The target, a bacterial NYN domain-containing protein, posed a problem of mixed chemistry. Its largely helical site offered oily, aromatic and charged side chains close together, so a 77-residue minibinder had to cover nonpolar surface without stranding charges away from water. All structures and binding outcomes described here came from prediction, and none was measured.

Target sequence: MSTTPNTAFIDGQNLHMATAKAEKPWDIDFVKFRRYLREKYHIETAYFFLGYTINDLEGLYTKIQEAGFVLIFREHNSFMLSNKKGNVDTDIVFHIMKRLHKQELDGKVVLVSNDGDYRQLVDFLIEEKKFLKILHPSKKYASSLYKKLGSEFYDFLDRPDIKSRLIKQKRKTS

Starting binder: MNIFDRFLAATSGASPDDKKDAILLMAVDEAMENKMSKEEQEERIREYKKKLIELGMDEERAERLLRFLLRWAESKN

Predicted structure:
């Protein structure tokens, strides 16, 4: 009762492209990532937004879901919204607005993406006193649009002290 | 089928929360499909807001949500 839970909204394709598919690739341990979100940002629910399903990634989707993320796929959008307009960022915006009008966002929002397309949403959430932070998977590829918000509103997942808590680790002892 | 016909069909038998979802979706869909003048946007906001208020949404919240959603949808147009 003393801690208001926060909610995370993760742009899954952007995260994947900025980590596993980056020039210097690294693999997120999704169990560690879910724990980091819970411990650092008090995230009780983490929505992981995906585009259309890709058959070769079924094992990855299973790992993400088992790690404690709620998967959201574009195939399941309503006809009214998915009439070939918008994309994953539209899905995230609408989910947040639905939660707001239903009073299901008691705490604040954490976004995960490098993409500058969320700047309008971030400004709106700050005005509503519902924004905590945008987490950029890659400092190099993060949009410069967020720099003027102040450093309290963004951070980078590939910063060494954070990355070391998220990356898959190999056993080194024998 | 026009937007209000879709609203009537979509809200038949739905809860007040589901009806509010449907109205917000219709507002986004309309703004993404059409470029609207400032005057047209204000009229649509008044119309959608009236429906949301009838369903129990606070007037100030309805206005802020609608204005954001229409601005955001227009930026994707």
């Amino acid at each position: 009762m003393s801690t208001t839970p926060n909610t995370a909204f993760i742009d899954g394709q952007n995260l994947h492209m900025a980590t596993a598919k980056a020039e210097k690739p690294w693999d997120i341990d999704f169990v560690k990532f879910r724990r980091y979100l819970r411990e650092k940002y008090h995230i009780e629910t983490a929505y992981f937004f995906l585009g259309y399903t890709i058959n070769d990634l079924e094992g990855l989707y299973t790992k993400i879901q088992e790690a404690g993320f709620v998967l959201i796929f574009r195939e399941h959008n309503s006809f009214m919204l998915s009439n070939k307009k918008g994309n994953v960022d539209t899905d995230i915006v609408f989910h947040i607005m639905k939660r707001l009008h239903k009073q299901e966002l008691d705490g604040k929002v954490v976004l995960v993406s490098n993409d500058g397309d969320y700047r309008q949403l971030v400004d709106f959430l700050i005005e509503e006193k519902k924004f905590l932070k945008i987490l950029h998977p890659s400092k190099k590829y993060a949009s410069s649009l967020y720099k003027k918000l102040g450093s309290e509103f963004y951070d980078f997942l590939d910063r060494p002290d954070i990355k070391s808590r998220l990356i898959k680790q190999k056993r080194k002892t024998s | 089928m026009n937007i209000f016909d879709r609203f009537l069909a979509a809200t038949s038998g739905a809860s007040p929360d589901d009806k509010k979802d449907a109205i917000l979706l219709m507002a986004v869909d309309e703004a993404m499909e059409n470029k609207m003048s400032k005057e047209e946007q204000e009229e649509r906001i008044r119309e959608y807001k009236k429906k949301l208020i009838e369903l129990g949404m606070d007037e100030e919240r309805a206005e802020r949500l609608l204005r954001f959603l229409l601005r955001w949808a227009e930026s994707k147009n």

The starting design, which could not be placed confidently on the target, was the first incumbent. A script chose the mutations, always in the binder, and each candidate was made from and compared with the incumbent.

## Candidate 1

Glutamate in place of Asp21 and valine in place of Leu25, both in helix 2, together with tyrosine in place of Phe68 in helix 4, were predicted to weaken binding. Neither design had a reliable pose, so contacts could not explain the loss. The starting design stayed.

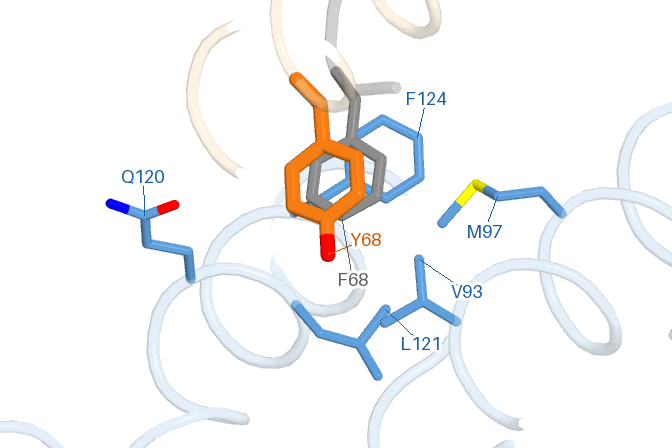
Tyrosine in place of Phe68 near target Val93, Met97 and Phe124, with the old side chain gray, the new one orange and target residues blue. The close-ups each come from a single predicted structure, whose polar contacts are dashed; the description keeps to bonds found in a majority of the models.

## Candidate 2

Leucine in place of Phe68, on its own, was predicted to weaken binding. It traded an aromatic ring for a smaller branched group, but the placement remained too uncertain to say what that cost at the interface.

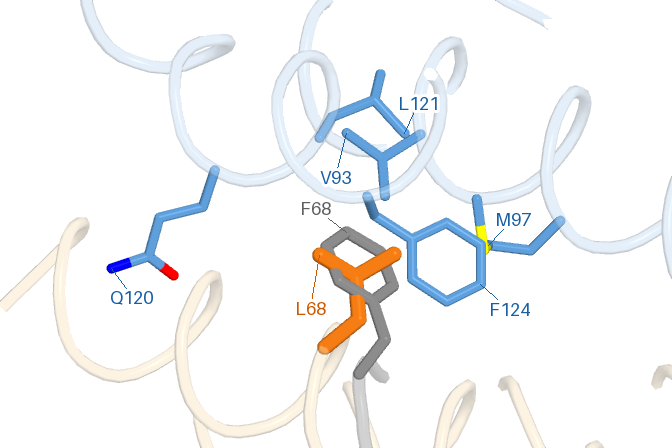
Leucine in place of Phe68, with target Val93, Met97, Leu121 and Phe124.

## Candidate 3

With leucine in place of Asp29 in helix 2 and asparagine in place of both Arg71 and Trp72 in helix 4, predicted binding weakened. Two charges and a large ring disappeared at once, and no credible complex emerged to apportion the blame.

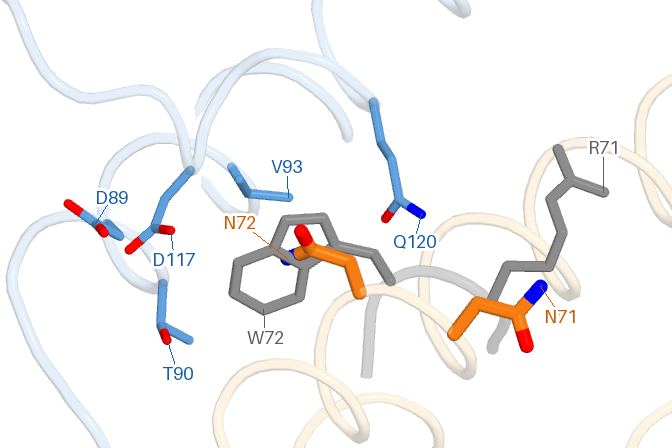
Asparagine in place of Trp72 and Arg71, with target Asp89, Thr90, Val93 and Asp117.

## Candidate 4

Valine in place of Leu24 in helix 2 and glutamine in place of Arg61 in helix 4 were predicted to weaken binding. Valine suits helices less well than leucine, but with docking still unresolved the cause was unknown. The starting design remained the incumbent.

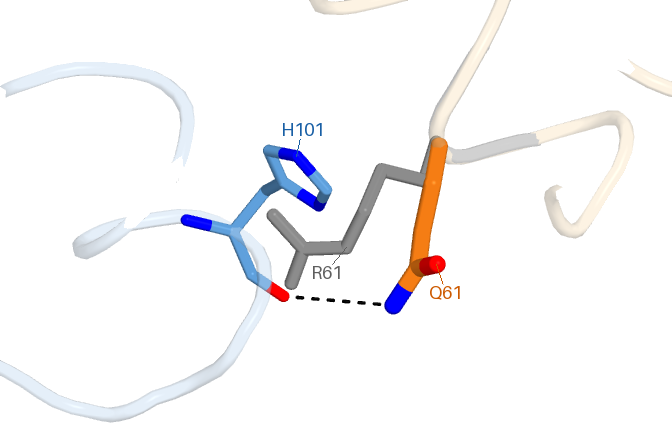
Glutamine in place of Arg61 near target His101, with the old binder laid onto the new pose.

## Candidate 5

Tyrosine in place of Leu65, in helix 4, was predicted to strengthen binding greatly. The binder now settled into a confident pose, with the new ring against the target's Met97, Leu100, His101 and Phe124. A broad aromatic face probably covered this mostly nonpolar patch better than leucine could. Since the mutation came alone, it earned the credit, and this candidate became the incumbent.

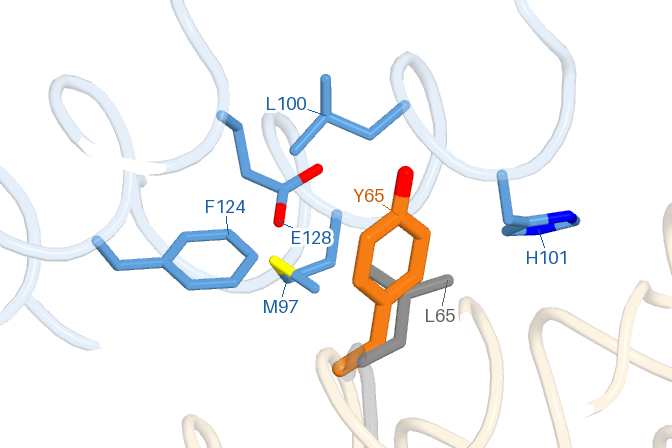
Tyrosine in place of Leu65, with target Met97, Leu100, His101 and Phe124.

## Candidate 6

Glutamine in place of Lys20, in helix 2, was predicted to weaken binding sharply. The lysine had rested against the target's His101, and without it the pose became uncertain. Its hydrocarbon stem may have offered the ring a nonpolar surface that the shorter, polar glutamine could not match. The incumbent stayed.

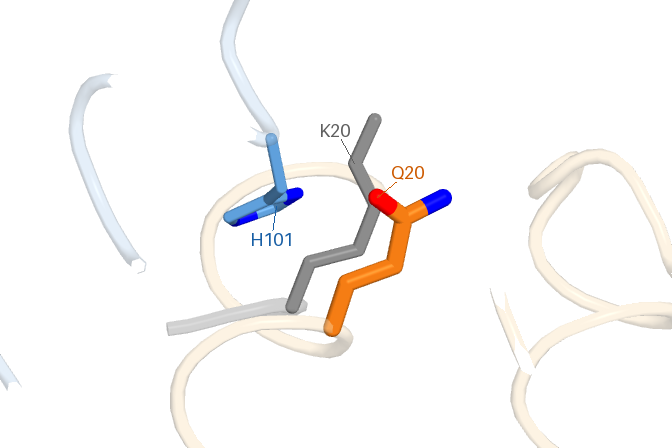
Glutamine in place of Lys20, beside target His101.

## Candidate 7

Glutamate in place of Asp29, lysine in place of Arg61 and leucine in place of Phe68 were together predicted to weaken binding severely, and were discarded. In the incumbent, Asp29 only grazed the target's Met80 and Leu81, and Arg61 lay against target Gln103. Phe68 was much more engaged, nestling among target Val93, Met97, Gln120, Leu121 and Phe124.

The candidate had no dependable pose. Loss of the ring was the likeliest cause, since leucine there had also hurt the starting design, though this combination could not isolate it.

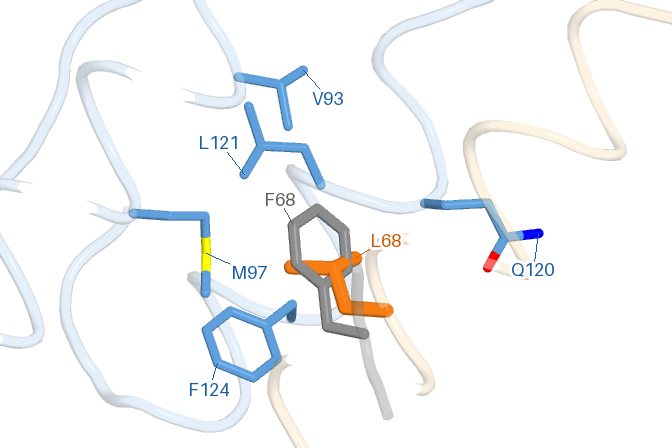
Leucine in place of Phe68, with target Val93, Met97, Gln120, Leu121 and Phe124.

## Candidate 8

Glutamine in place of Met57, in a loop, and proline in place of Lys76, at the end of helix 4, brought a large predicted weakening of binding. Where methionine had packed against the target's His101, glutamine hydrogen-bonded to that residue's side chain and backbone. The binder's Ser75 also gained a hydrogen bond to target Gln120.

Proline, however, made no lasting contact, whereas Lys76 had formed salt bridges with target Asp89 and Asp117. The new hydrogen bonds apparently could not repay that loss, and proline may also have disturbed the helix end. Neither mutation was kept.

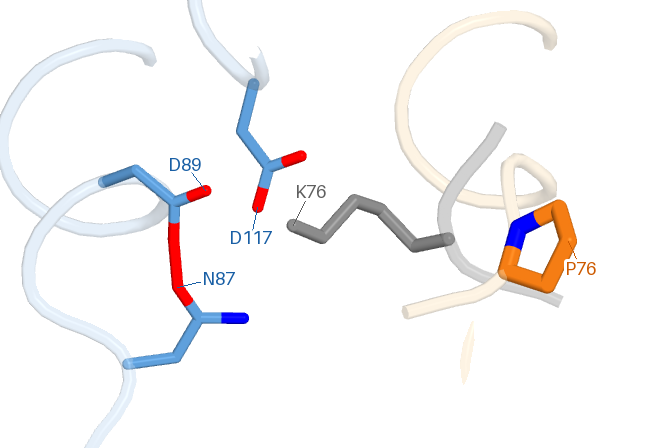
Proline in place of Lys76, with target Asn87, Asp89 and Asp117.

## Candidate 9

Threonine in place of Lys20 and tryptophan in place of Tyr65 were predicted to weaken binding greatly. Both original residues had touched the target's His101, with Tyr65 also covering Met97, Leu100 and Phe124, and the pair of mutations left no confident placement. Tryptophan may have been too bulky, or threonine too small and polar; the two effects could not be separated. The incumbent held.

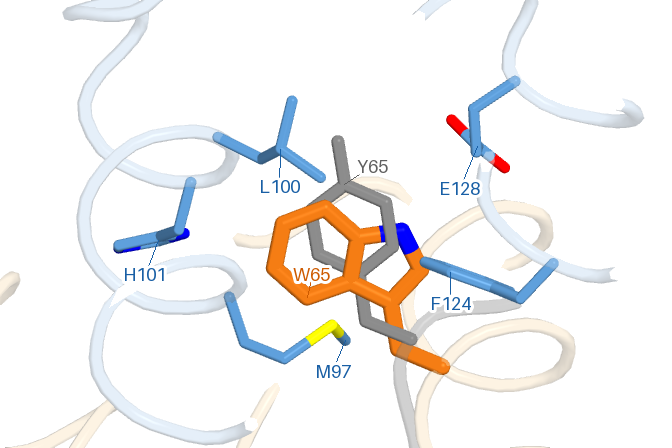
Tryptophan in place of Tyr65, with target Met97, Leu100, His101 and Phe124.

## Candidate 10

Predicted binding weakened steeply with glutamate in place of Asp21 as the sole mutation. From helix 2, the aspartate had packed against the target's Lys98, hydrogen-bonded to His101 and formed a salt bridge with Lys102. Glutamate kept the charge, yet the pose was no longer reliable. Its extra methylene presumably pushed the carboxylate out of register with those partners, and Asp21 was retained.

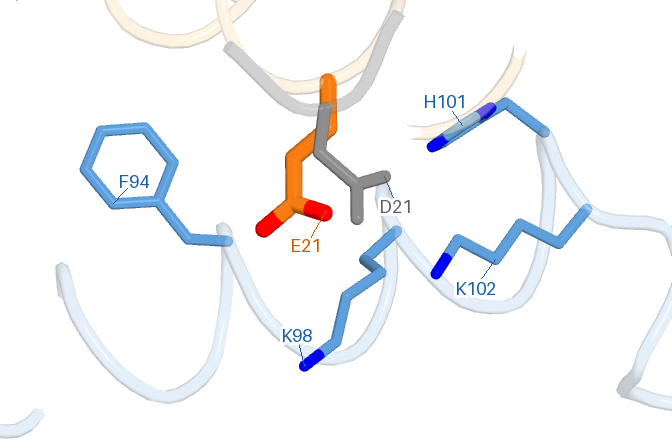
Glutamate in place of Asp21, with target Lys98, His101 and Lys102.

## Candidate 11

Methionine in place of Asp21 and arginine in place of Leu24 were predicted to weaken binding by a wide margin. Methionine could not reproduce the aspartate's salt bridge, while arginine put a positive charge where leucine had lain against the target's His101, near the target's lysines. Either could have accounted for the loss of a well-defined pose, and both were dropped.

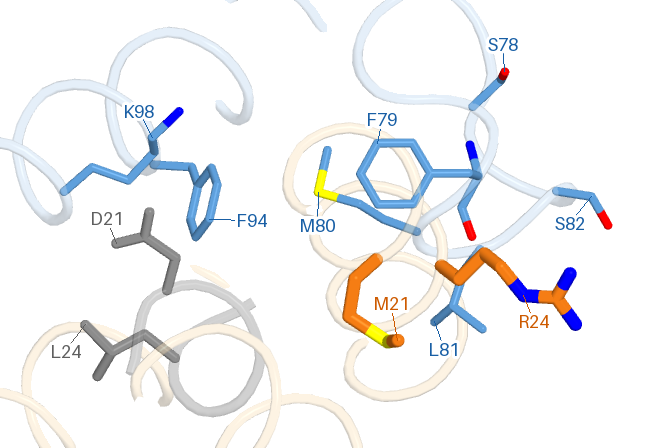
Methionine in place of Asp21 and arginine in place of Leu24, with the variant laid onto the earlier design's pose and target Met80, Leu81, Phe94 and Lys98 drawn.

## Candidate 12

Asparagine in place of Lys76 was predicted to weaken binding drastically. Short and neutral, it could not replace the salt bridges to the target's Asp89 and Asp117, and the docking became uncertain. This single mutation supported the earlier suspicion about proline: the position seemed to need a positive charge with long reach. Lys76 stayed.

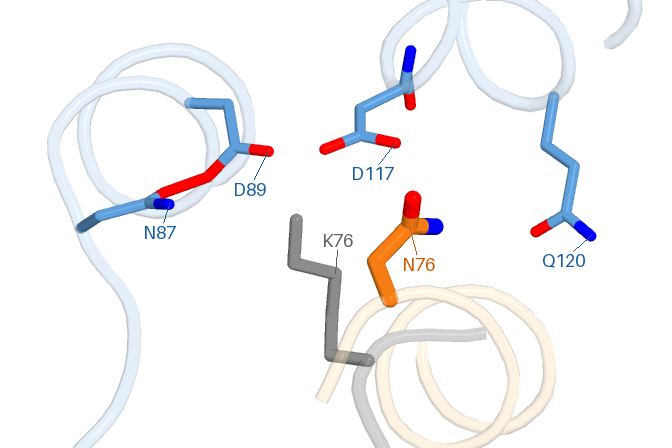
Asparagine in place of Lys76, with target Asp89, Asp117 and Gln120.

## Candidate 13

Alanine in place of Phe7 in helix 1, with isoleucine in place of Lys20 and methionine in place of Leu25 in helix 2, was predicted to strengthen binding. Position 7 gave up its contact with the target's Phe79. Isoleucine still packed against target His101, suggesting that position 20 needed nonpolar surface more than charge, consistent with the glutamine and threonine results. Met25 kept leucine's contact with target Phe94 but not with Met80.

Elsewhere, the binder's Met26 reached target Leu81 and its Val28 reached Phe94, while its Met57 and Arg61 lost their packing on target His101 and Gln103, respectively. The binder seemed to have shifted a little. No single mutation could be credited, and all three entered the new incumbent.

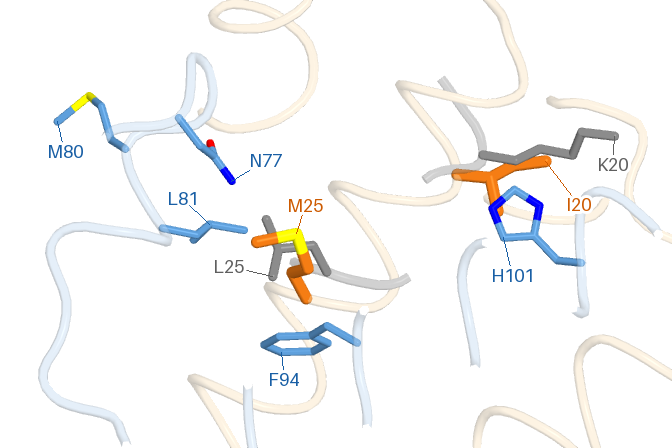
Methionine in place of Leu25 and isoleucine in place of Lys20, with target Met80, Leu81, Phe94 and His101.

## Candidate 14

Methionine in place of Leu24 and glutamate in place of Asp29, both in helix 2, were predicted to strengthen binding. Leucine had packed against the target's His101; the longer, flexible methionine reached Met97 as well, plausibly filling the interface better. Position 29 exchanged target Lys84 for Leu81.

The binder's Trp72 gained a hydrogen bond to target Thr90, while its Leu69 lost contact with Met97. Both mutations were carried forward, their separate shares unknown. Glutamate at position 29 was evidently acceptable here, making it a less likely culprit in candidate 7.

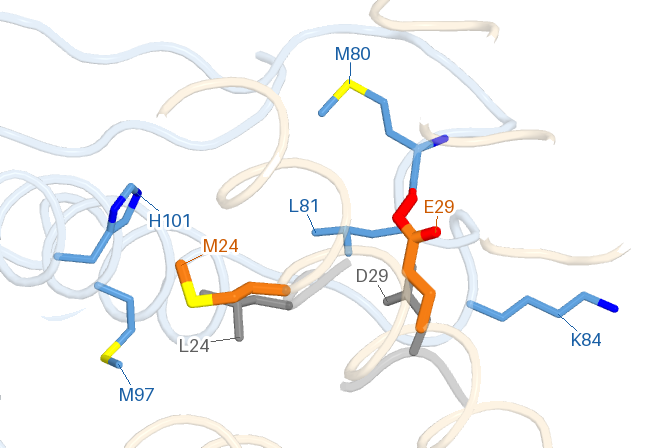
Glutamate in place of Asp29 and methionine in place of Leu24, with target Leu81, Lys84, Met97 and His101.

## Candidate 15

Lysine in place of Arg61 was predicted to leave binding essentially unchanged. Arginine had by now only brushed the target's Leu100, His101 and Gln103, and lysine merely skimmed Gln103. Keeping the charge at so peripheral a position seemed to cost little, which further implicated the loss of Phe68 in candidate 7. The incumbent stayed.

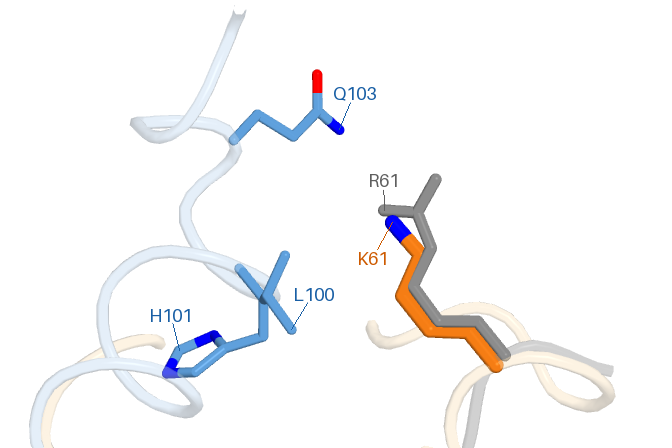
Lysine in place of Arg61, with target Leu100, His101 and Gln103.

## The resulting design

Candidate 14 was the best overall, with a confident modelled interface and far stronger predicted binding than the start. It carried Ala7, Ile20, Met24, Met25, Glu29 and Tyr65.

Final binder: MNIFDRALAATSGASPDDKIDAIMMMAVEEAMENKMSKEEQEERIREYKKKLIELGMDEERAERYLRFLLRWAESKN

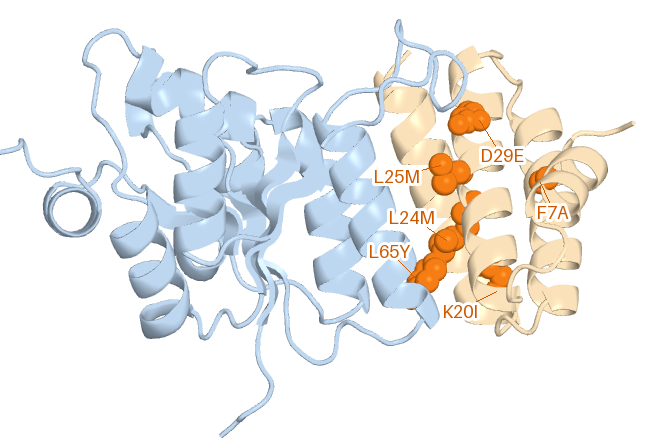
The final complex, with the target pale blue, the binder pale orange and side chains that differ from the start as orange spheres.

## What the target wanted

The predictions favored an aromatic core on binder helix 4: tyrosine at 65 against the target's Met97, Leu100, His101 and Phe124, and phenylalanine at 68 against its Val93, Met97, Leu121 and Phe124. The binder's Trp72 extended this surface over target Thr90 and Val93, though it was never tested alone. On helix 2, they favored nonpolar side chains at 20, 24, 25 and 28, facing target His101, Met97 and Phe94.

Charge pairs flanked that core, above all binder Asp21 with target Lys102 and binder Lys76 with target Asp89 and Asp117. The binder's Asp18 and Arg64 added untested salt bridges to target Lys102 and Glu128, respectively.

The predictions argued against lengthening or neutralizing Asp21, removing the charge at 76, losing the ring at 68, or putting a neutral polar residue at 20. Tryptophan at 65 and arginine at 24 were suspect too, although each appeared only alongside another mutation.